# Interface mutations in a minibinder against a Legionella KfrA-domain protein

The target was the KfrA N-terminal DNA-binding domain-containing protein from Legionella drancourtii.

Target sequence used: MELLGNKPSVRKIISELGGSFTVVAEYLKQWREEKELAKESDMAISPELQQAILAEYSLVANKMKQELENKINDLSLDLNETQEELNSSLSIIKKLETRVAELERTAQDNSLTYEKRISADASTIEFLKDEKQNLHKLLGEANKLRHEAELREAIANTKVEALGK

Starting minibinder: SEQEEILAILEKQLEQMKEVAPDEPDAIKEAEEKIKELKKSLDSPDADSPKVRKANEILIMEIMMMGNYILEAAIMEAFASNN

A model of the two together, with the target as the first chain:
Amino acid sequence: MELLGNKPSVRKIISELGGSFTVVAEYLKQWREEKELAKESDMAISPELQQAILAEYSLVANKMKQELENKINDLSLDLNETQEELNSSLSIIKKLETRVAELERTAQDNSLTYEKRISADASTIEFLKDEKQNLHKLLGEANKLRHEAELREAIANTKVEALGK
Amino acid sequence: SEQEEILAILEKQLEQMKEVAPDEPDAIKEAEEKIKELKKSLDSPDADSPKVRKANEILIMEIMMMGNYILEAAIMEAFASNN
Repeated sequence: MELLGNKPSVRKIISELGGSFTVVAEYLKQWREEKELAKESDMAISPELQQAILAEYSLVANKMKQELENKINDLSLDLNETQEELNSSLSIIKKLETRVAELERTAQDNSLTYEKRISADASTIEFLKDEKQNLHKLLGEANKLRHEAELREAIANTKVEALGK
Repeated sequence: SEQEEILAILEKQLEQMKEVAPDEPDAIKEAEEKIKELKKSLDSPDADSPKVRKANEILIMEIMMMGNYILEAAIMEAFASNN
């Protein structure tokens, strides 16, 4: 069990495995040399060398297994964290898509409302222009009639003065 | 860099694999190809990016697993031929 306060680096772990790998490799070379000598003589291959190979390889195998388990655990934690981040981002995207749809709907409704107001105002302006023109015409006719009446009065007054005198 | 130092260790292991397990030429060739792949990745201009570093960590683990299998095979062969 490794100390919690100082986790060894991946490089250090691999270097230690490399050292043990080298020890096993040297023992295997020694084993082969002993086997070749045993074929040429009645000498038996050393059980001490066999035990040394197994002991050192057991260290290699156990450290490799533990390192693989640690890496699997680290990857599992990274995967879970990434999944949580993805889910959070998807939730934010959904909220933003909903907000955009609401804003587009509101903008469309406002645009339609303003079109109606502009059209209604244009119609009212046109009606008021026509009414102004009509009233201007009627005022001109009334002024003409008033002027003609004033002229008749002035002529009548002149005739009265001429008979008096 | 840390991964370049690890590459040097793995290259040494490859040479040891060739010495201890000459009867595993296909496994040794595959390990050699993976080491070349790691070396090429470390020589690239984006070798320090988080994505490339993480991919290299996986590649390093694969190479270590291949070395372990080759070493185990050499041990089993040696002990079997003793009978």

All structures and binding changes were computed, not measured.

## Binder helix 3

The first mutant had histidine in place of binder Met64, which touched target Ile14, Leu17 and Met64, and valine in place of Ile75, which touched target Val24, Leu28, Ile53 and Tyr57. Computed binding went down sharply. No reliable complex was predicted, perhaps because polar histidine and shorter valine suited these hydrophobic patches poorly.

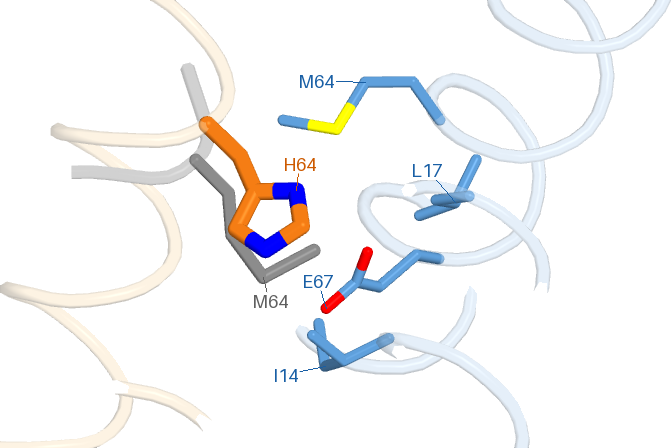
Histidine in place of binder Met64 near target Ile14, Leu17 and Met64, with the old side chain gray, the new one orange and target residues blue. Only one of the repeated predictions is pictured each time, with dashes for its possible hydrogen bonds; the description keeps to bonds found in a majority of the models.

Next came tyrosine in place of Leu71, which lay against target Phe21, Val24 and Tyr57, and asparagine in place of Phe79, which met target Trp31, Gln50, Ile53 and Leu54. Again computed binding fell steeply. The binder's placement was uncertain, so crowding by tyrosine and lost nonpolar surface remained only possible causes.

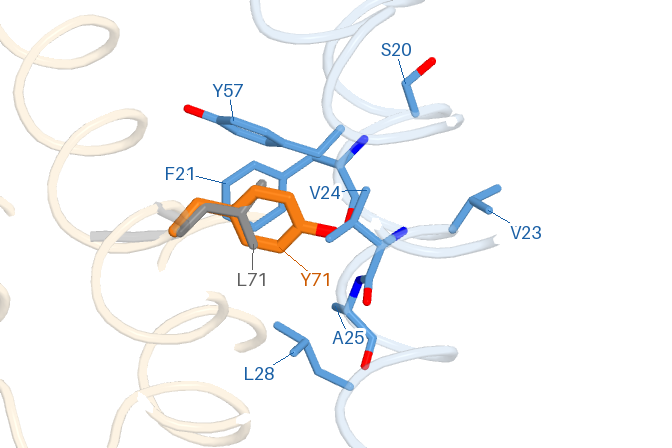
Tyrosine in place of Leu71, overlaid on the earlier pose, near target Phe21, Val24 and Tyr57.

Arginine in place of Lys12, which grazed target Thr22, was paired with phenylalanine in place of binder Met64, beside target Ile14, Leu17 and Met64. Computed binding went down. Arginine found no stable partner. The ring kept methionine's neighbors, but helix 1 lost contacts with target Arg11 and Ser15, possibly disturbed by the added bulk.

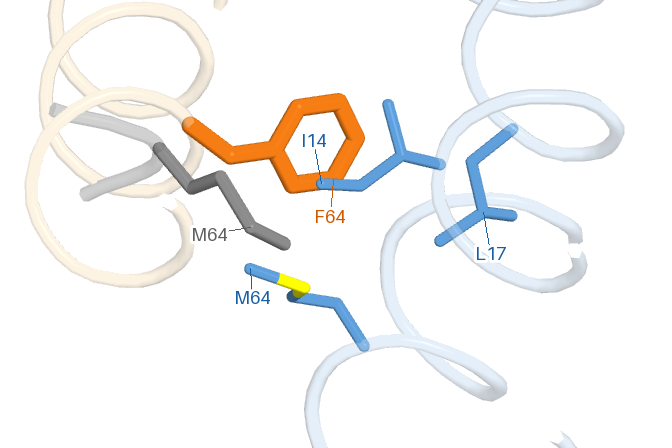
Phenylalanine in place of binder Met64, with target Ile14, Leu17 and Met64.

## The surface around target Phe21

One mutant carried only tyrosine in place of Gln13, which rested on target Phe21. Computed binding was essentially unchanged, and the starting sequence remained the working design. Tyrosine only brushed Phe21, suggesting that the rings did not stack usefully.

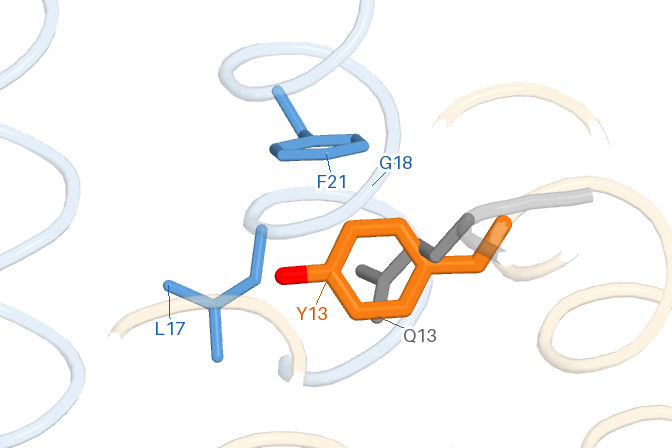
Tyrosine in place of Gln13, with target Leu17, Gly18 and Phe21.

Threonine in place of Ile6, which touched target Arg11 and Ile14, accompanied isoleucine in place of Leu71, next to target Phe21, Val24 and Tyr57. The pair lowered computed binding. Threonine kept only Ile14, isoleucine retained leucine's partners, and binder Asn68 lost its hydrogen bond to target Tyr57. Either the lost packing or the change in branching could have been responsible.

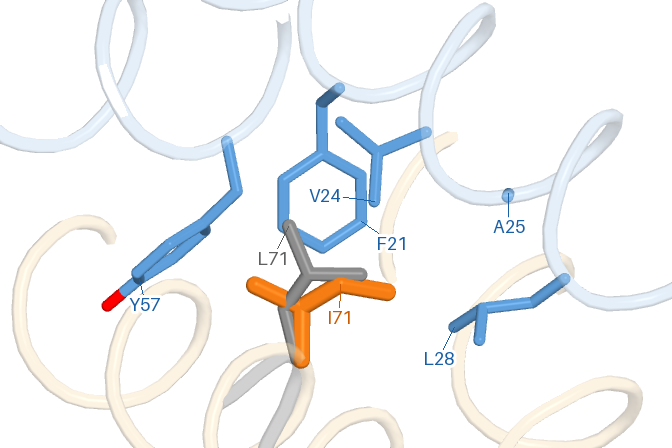
Isoleucine in place of Leu71, with target Phe21, Val24 and Tyr57.

Another mutant had isoleucine in place of Gln13, on target Phe21, and leucine in place of Met65, on target Leu68. Computed binding went up, and both mutations entered the working design. Ile13 touched target Gly18 as well as Phe21, while Leu65 moved onto target Met64. An aliphatic side chain may have covered the surface beside glycine better than an amide, although neither mutation was tested alone.

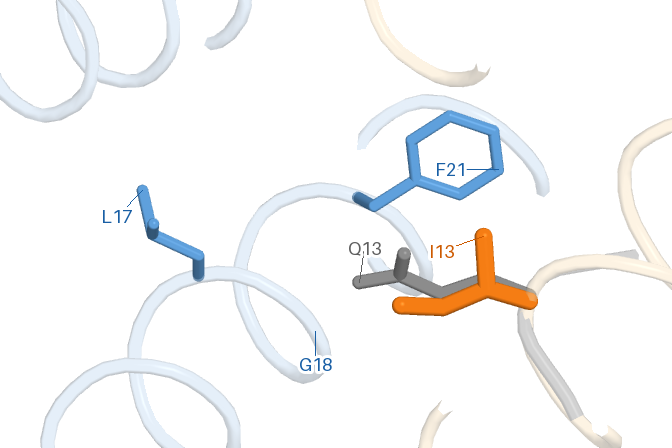
Isoleucine in place of Gln13, with target Leu17, Gly18 and Phe21.

Glutamine in place of Ile13, which covered target Gly18 and Phe21, was then combined with aspartate in place of Glu19, which formed a salt bridge with target Lys29. Computed binding dropped. Both the Gly18 contact and the salt bridge disappeared, the latter probably because aspartate is shorter, and either loss might have mattered.

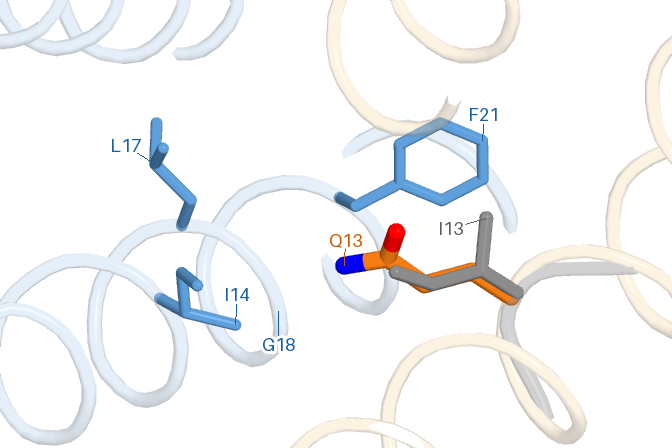
Glutamine in place of Ile13, with target Gly18 and Phe21.

The next mutant had phenylalanine in place of Gln16, hydrogen-bonded to target Thr22, and histidine in place of Val20, which touched target Ala25 and bonded to Arg32 through its backbone. A large fall in computed binding followed. Phenylalanine met target Phe21 and Ala25, and histidine hydrogen-bonded to Arg32, but the binder shifted, losing contacts with target Arg11, Ile14 and Gly18. The larger side chains may have displaced helix 1.

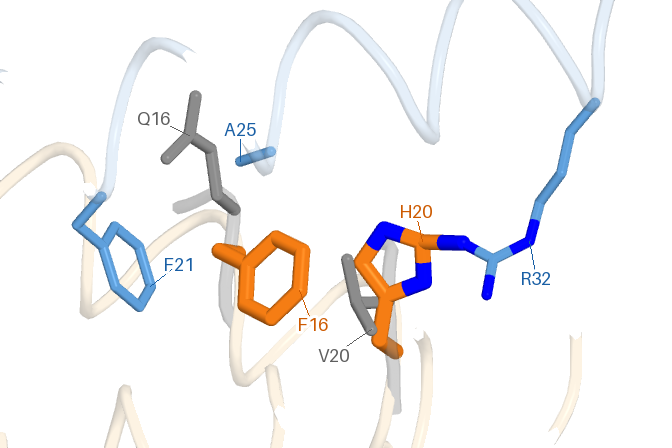
Phenylalanine in place of Gln16 and histidine in place of Val20 near target Phe21, Ala25 and Arg32, with the old binder overlaid on the new pose.

Alanine in place of Gly67, which scarcely reached target Phe21, was tested alone. Computed binding went up, and the mutation was kept. The added methyl group rested on Phe21, plausibly filling a small gap. Alanine also favors a helix more than glycine does.

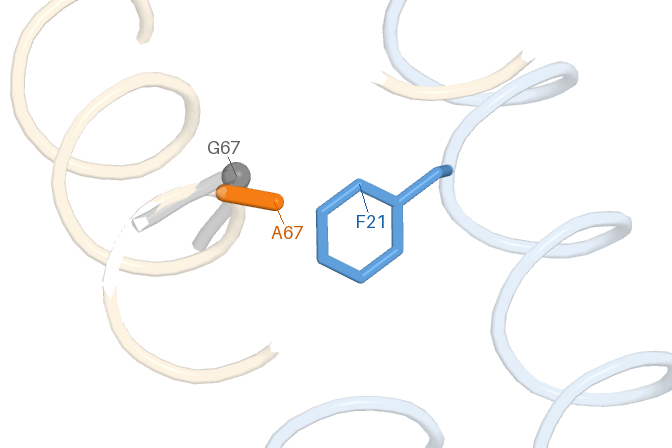
Alanine in place of Gly67, with target Phe21.

## The middle and C-terminal end of binder helix 3

Valine in place of Leu65, then touching target Met64 and Leu68, came with histidine in place of Asn82, hydrogen-bonded to target Gln50 and the Ile45 backbone. Computed binding held about level, and neither was adopted. Valine retained Leu68, while histidine merely skimmed target Asp42 and Ala44, suggesting that the terminal hydrogen bonds contributed little.

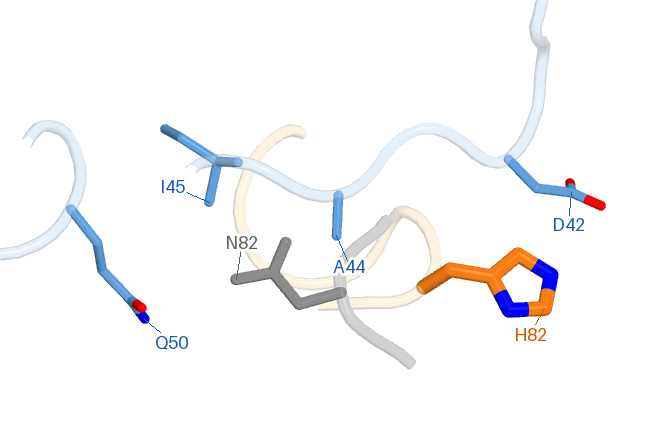
Histidine in place of Asn82, with target Asp42, Ala44, Ile45 and Gln50.

Phenylalanine in place of binder Met64, which contacted target Ile14, Leu17, Phe21 and Met64, was tried with methionine in place of Phe79, which contacted target Ile45, Gln50, Ile53 and Leu54. Computed binding went far down. Of those partners only Ile45 was lost, so the contacts did not explain the size of the fall.

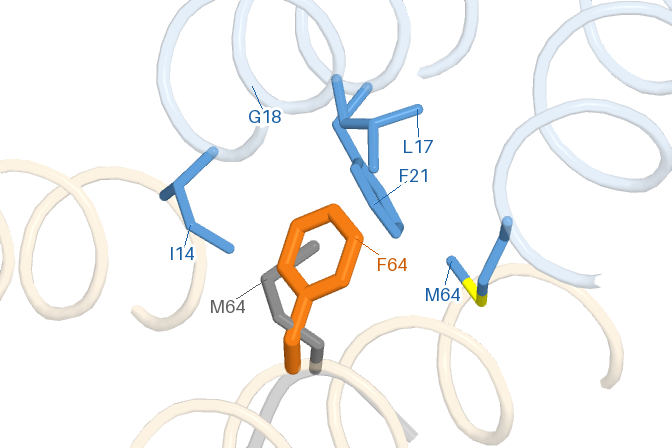
Phenylalanine in place of binder Met64, with target Ile14, Leu17, Phe21 and Met64.

Isoleucine in place of binder Met64, in that same hydrophobic patch, was paired with isoleucine in place of Asn68, hydrogen-bonded to target Tyr57. This sent computed binding down sharply. Ile64 exchanged target Phe21 and Met64 for Leu68, and Ile68 left Tyr57 for target Met64 and Lys65. The branched residue at 64 may have lacked methionine's reach.

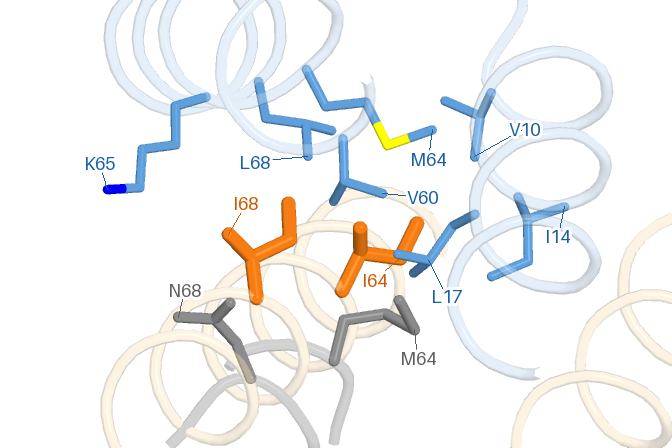
Isoleucine in place of both binder Met64 and Asn68, with target Ile14, Leu17, Met64, Lys65 and Leu68.

A single mutation put valine in place of Ala78, which sat against target Trp31. Computed binding went down. Valine kept Trp31 and added target Ile53, so its bulk or weaker helix preference may have outweighed the extra contact.

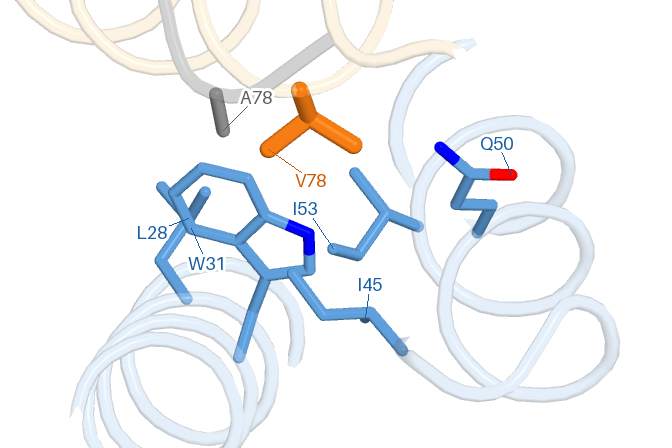
Valine in place of Ala78, with target Trp31 and Ile53.

Leucine in place of Ile9, on target Ile14 and Ser15, accompanied arginine in place of Asn68, the partner of target Tyr57. Computed binding dropped steeply. Leucine kept the same neighbors, and arginine preserved the hydrogen bond while reaching target Met64. The contacts gave no clear cause, though a charge in nonpolar surroundings may have been costly.

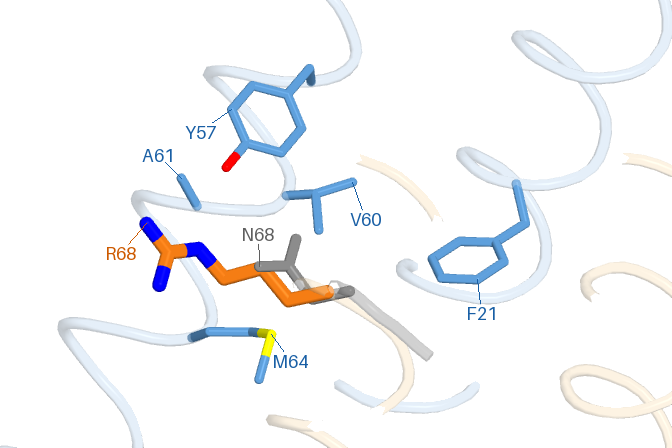
Arginine in place of Asn68, with target Tyr57 and Met64.

Valine in place of Asn68, still bonded to target Tyr57, was combined with leucine in place of Phe79, against target Ile45, Gln50, Ile53 and Leu54. Computed binding rose, and this mutant became the working design. The binder shifted, setting Val68 on target Ala61, Met64 and Lys65 and Leu79 on target Gln51 and Leu54, while binder Lys51 gained a hydrogen bond to target Gln83. Compact nonpolar side chains may have seated helix 3 better, but their separate effects were unresolved.

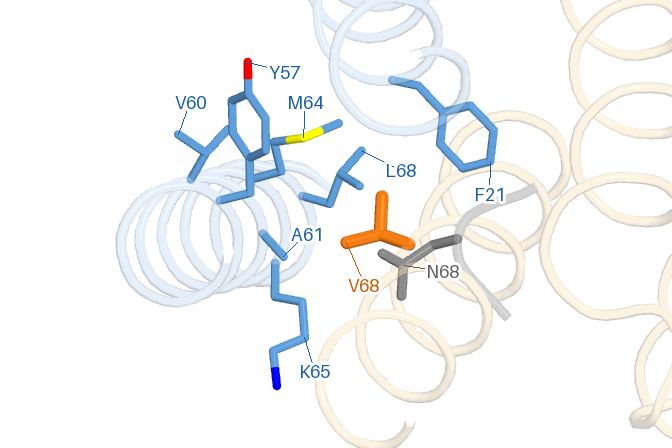
Valine in place of Asn68, with target Tyr57, Ala61, Met64 and Lys65.

Aspartate in place of Glu62, which grazed target Ile72, came with arginine in place of binder Met64, now among target Ile14, Leu17, Phe21 and Leu68. Computed binding went down by a wide margin. Arginine formed a salt bridge with target Glu16 but lost Ile14 and Phe21 and approached the positive target Lys71. Lost packing and repulsion probably outweighed the bridge, while aspartate remained peripheral.

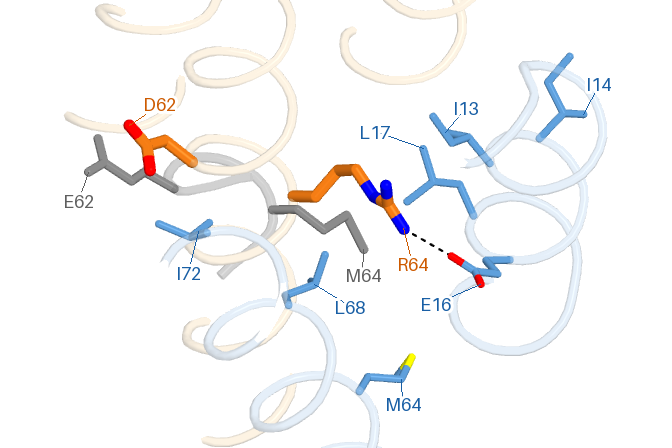
Arginine in place of binder Met64 and aspartate in place of Glu62, with target Glu16, Leu17, Leu68 and Ile72.

Another mutant had alanine in place of Lys54, on target Leu79, and leucine in place of Ile75, on target Val24, Leu28, Tyr57 and Ser58. The fall in computed binding was large. Alanine hardly reached its neighbor, and leucine traded Val24 and Ser58 for target Ile53. Position 75 may have depended on isoleucine's shape, though shortening the lysine could also have contributed.

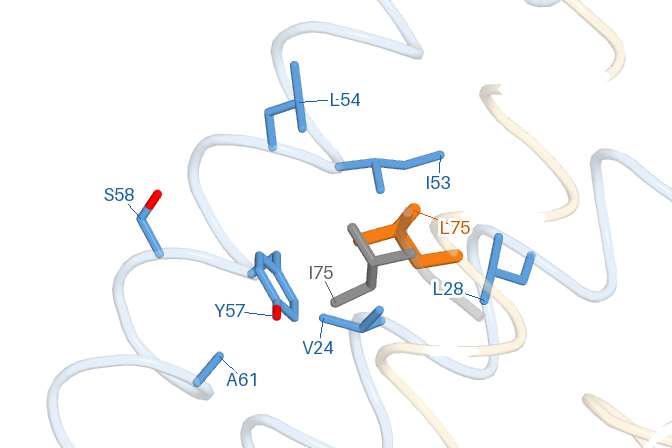
Leucine in place of Ile75, with target Val24, Leu28, Ile53 and Tyr57.

## The N-terminal end of binder helix 1

Glutamine in place of Glu2, against target Arg11, was paired with valine in place of Ile6, against target Val10 and Arg11. Computed binding stayed about the same, and neither was retained. Both kept Arg11, and valine touched target Ile14 instead of Val10, suggesting that this edge tolerated conservative changes.

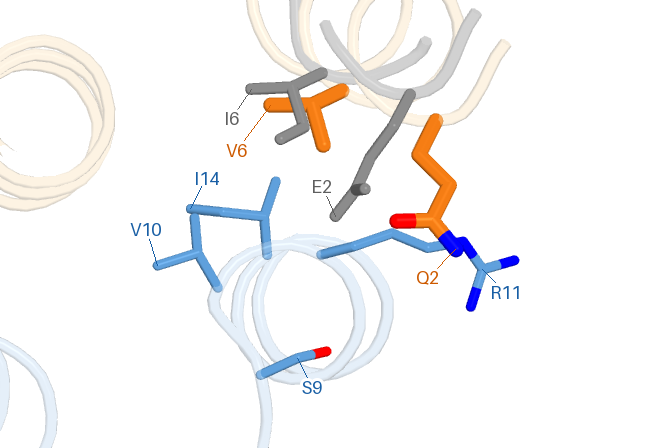
Valine in place of Ile6 and glutamine in place of Glu2, with target Val10, Arg11 and Ile14.

## The whole interface

The best design carried isoleucine in place of Gln13, leucine in place of Met65, alanine in place of Gly67, valine in place of Asn68 and leucine in place of Phe79. Its computed binding was far above that of the start, and its interface was predicted with confidence.

Final minibinder: SEQEEILAILEKILEQMKEVAPDEPDAIKEAEEKIKELKKSLDSPDADSPKVRKANEILIMEIMLMAVYILEAAIMEALASNN

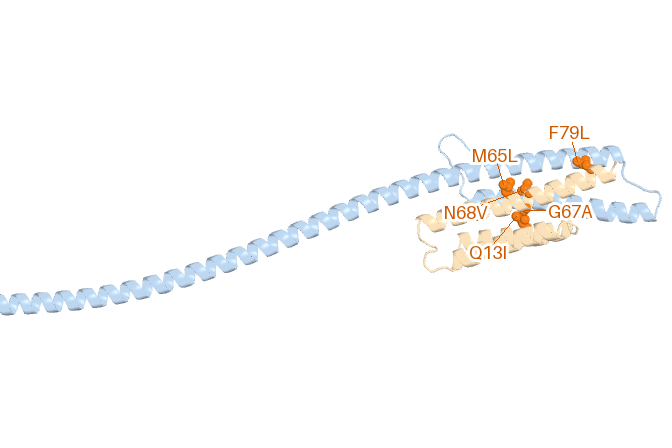
The final complex, with the target pale blue, the binder pale orange and the mutated side chains as orange spheres.

The predictions favored a largely aliphatic face on binder helix 3. Flexible Met64 lay on target Ile14, Leu17 and Phe21, Leu71 on target Phe21 and Val24, and Ile75 on target Leu28 and Tyr57. Alanine was preferred to glycine at binder position 67 and to valine at 78, each shown by a single mutation. Support for binder Ile13, Leu65, Val68 and Leu79 came from paired mutations. On helix 1, the favored design kept polar links from Glu5 to target Arg11 and from Gln16 to target Thr22.

The predictions disfavored rings, branching or charge at binder position 64, reshaped side chains at 71 and 75, arginine at 68, asparagine at 79, and bulky residues at 16 and 20. Each of these was tested alongside a second mutation, and the most repeated pattern was at binder Met64, where every replacement tried came with lower computed binding.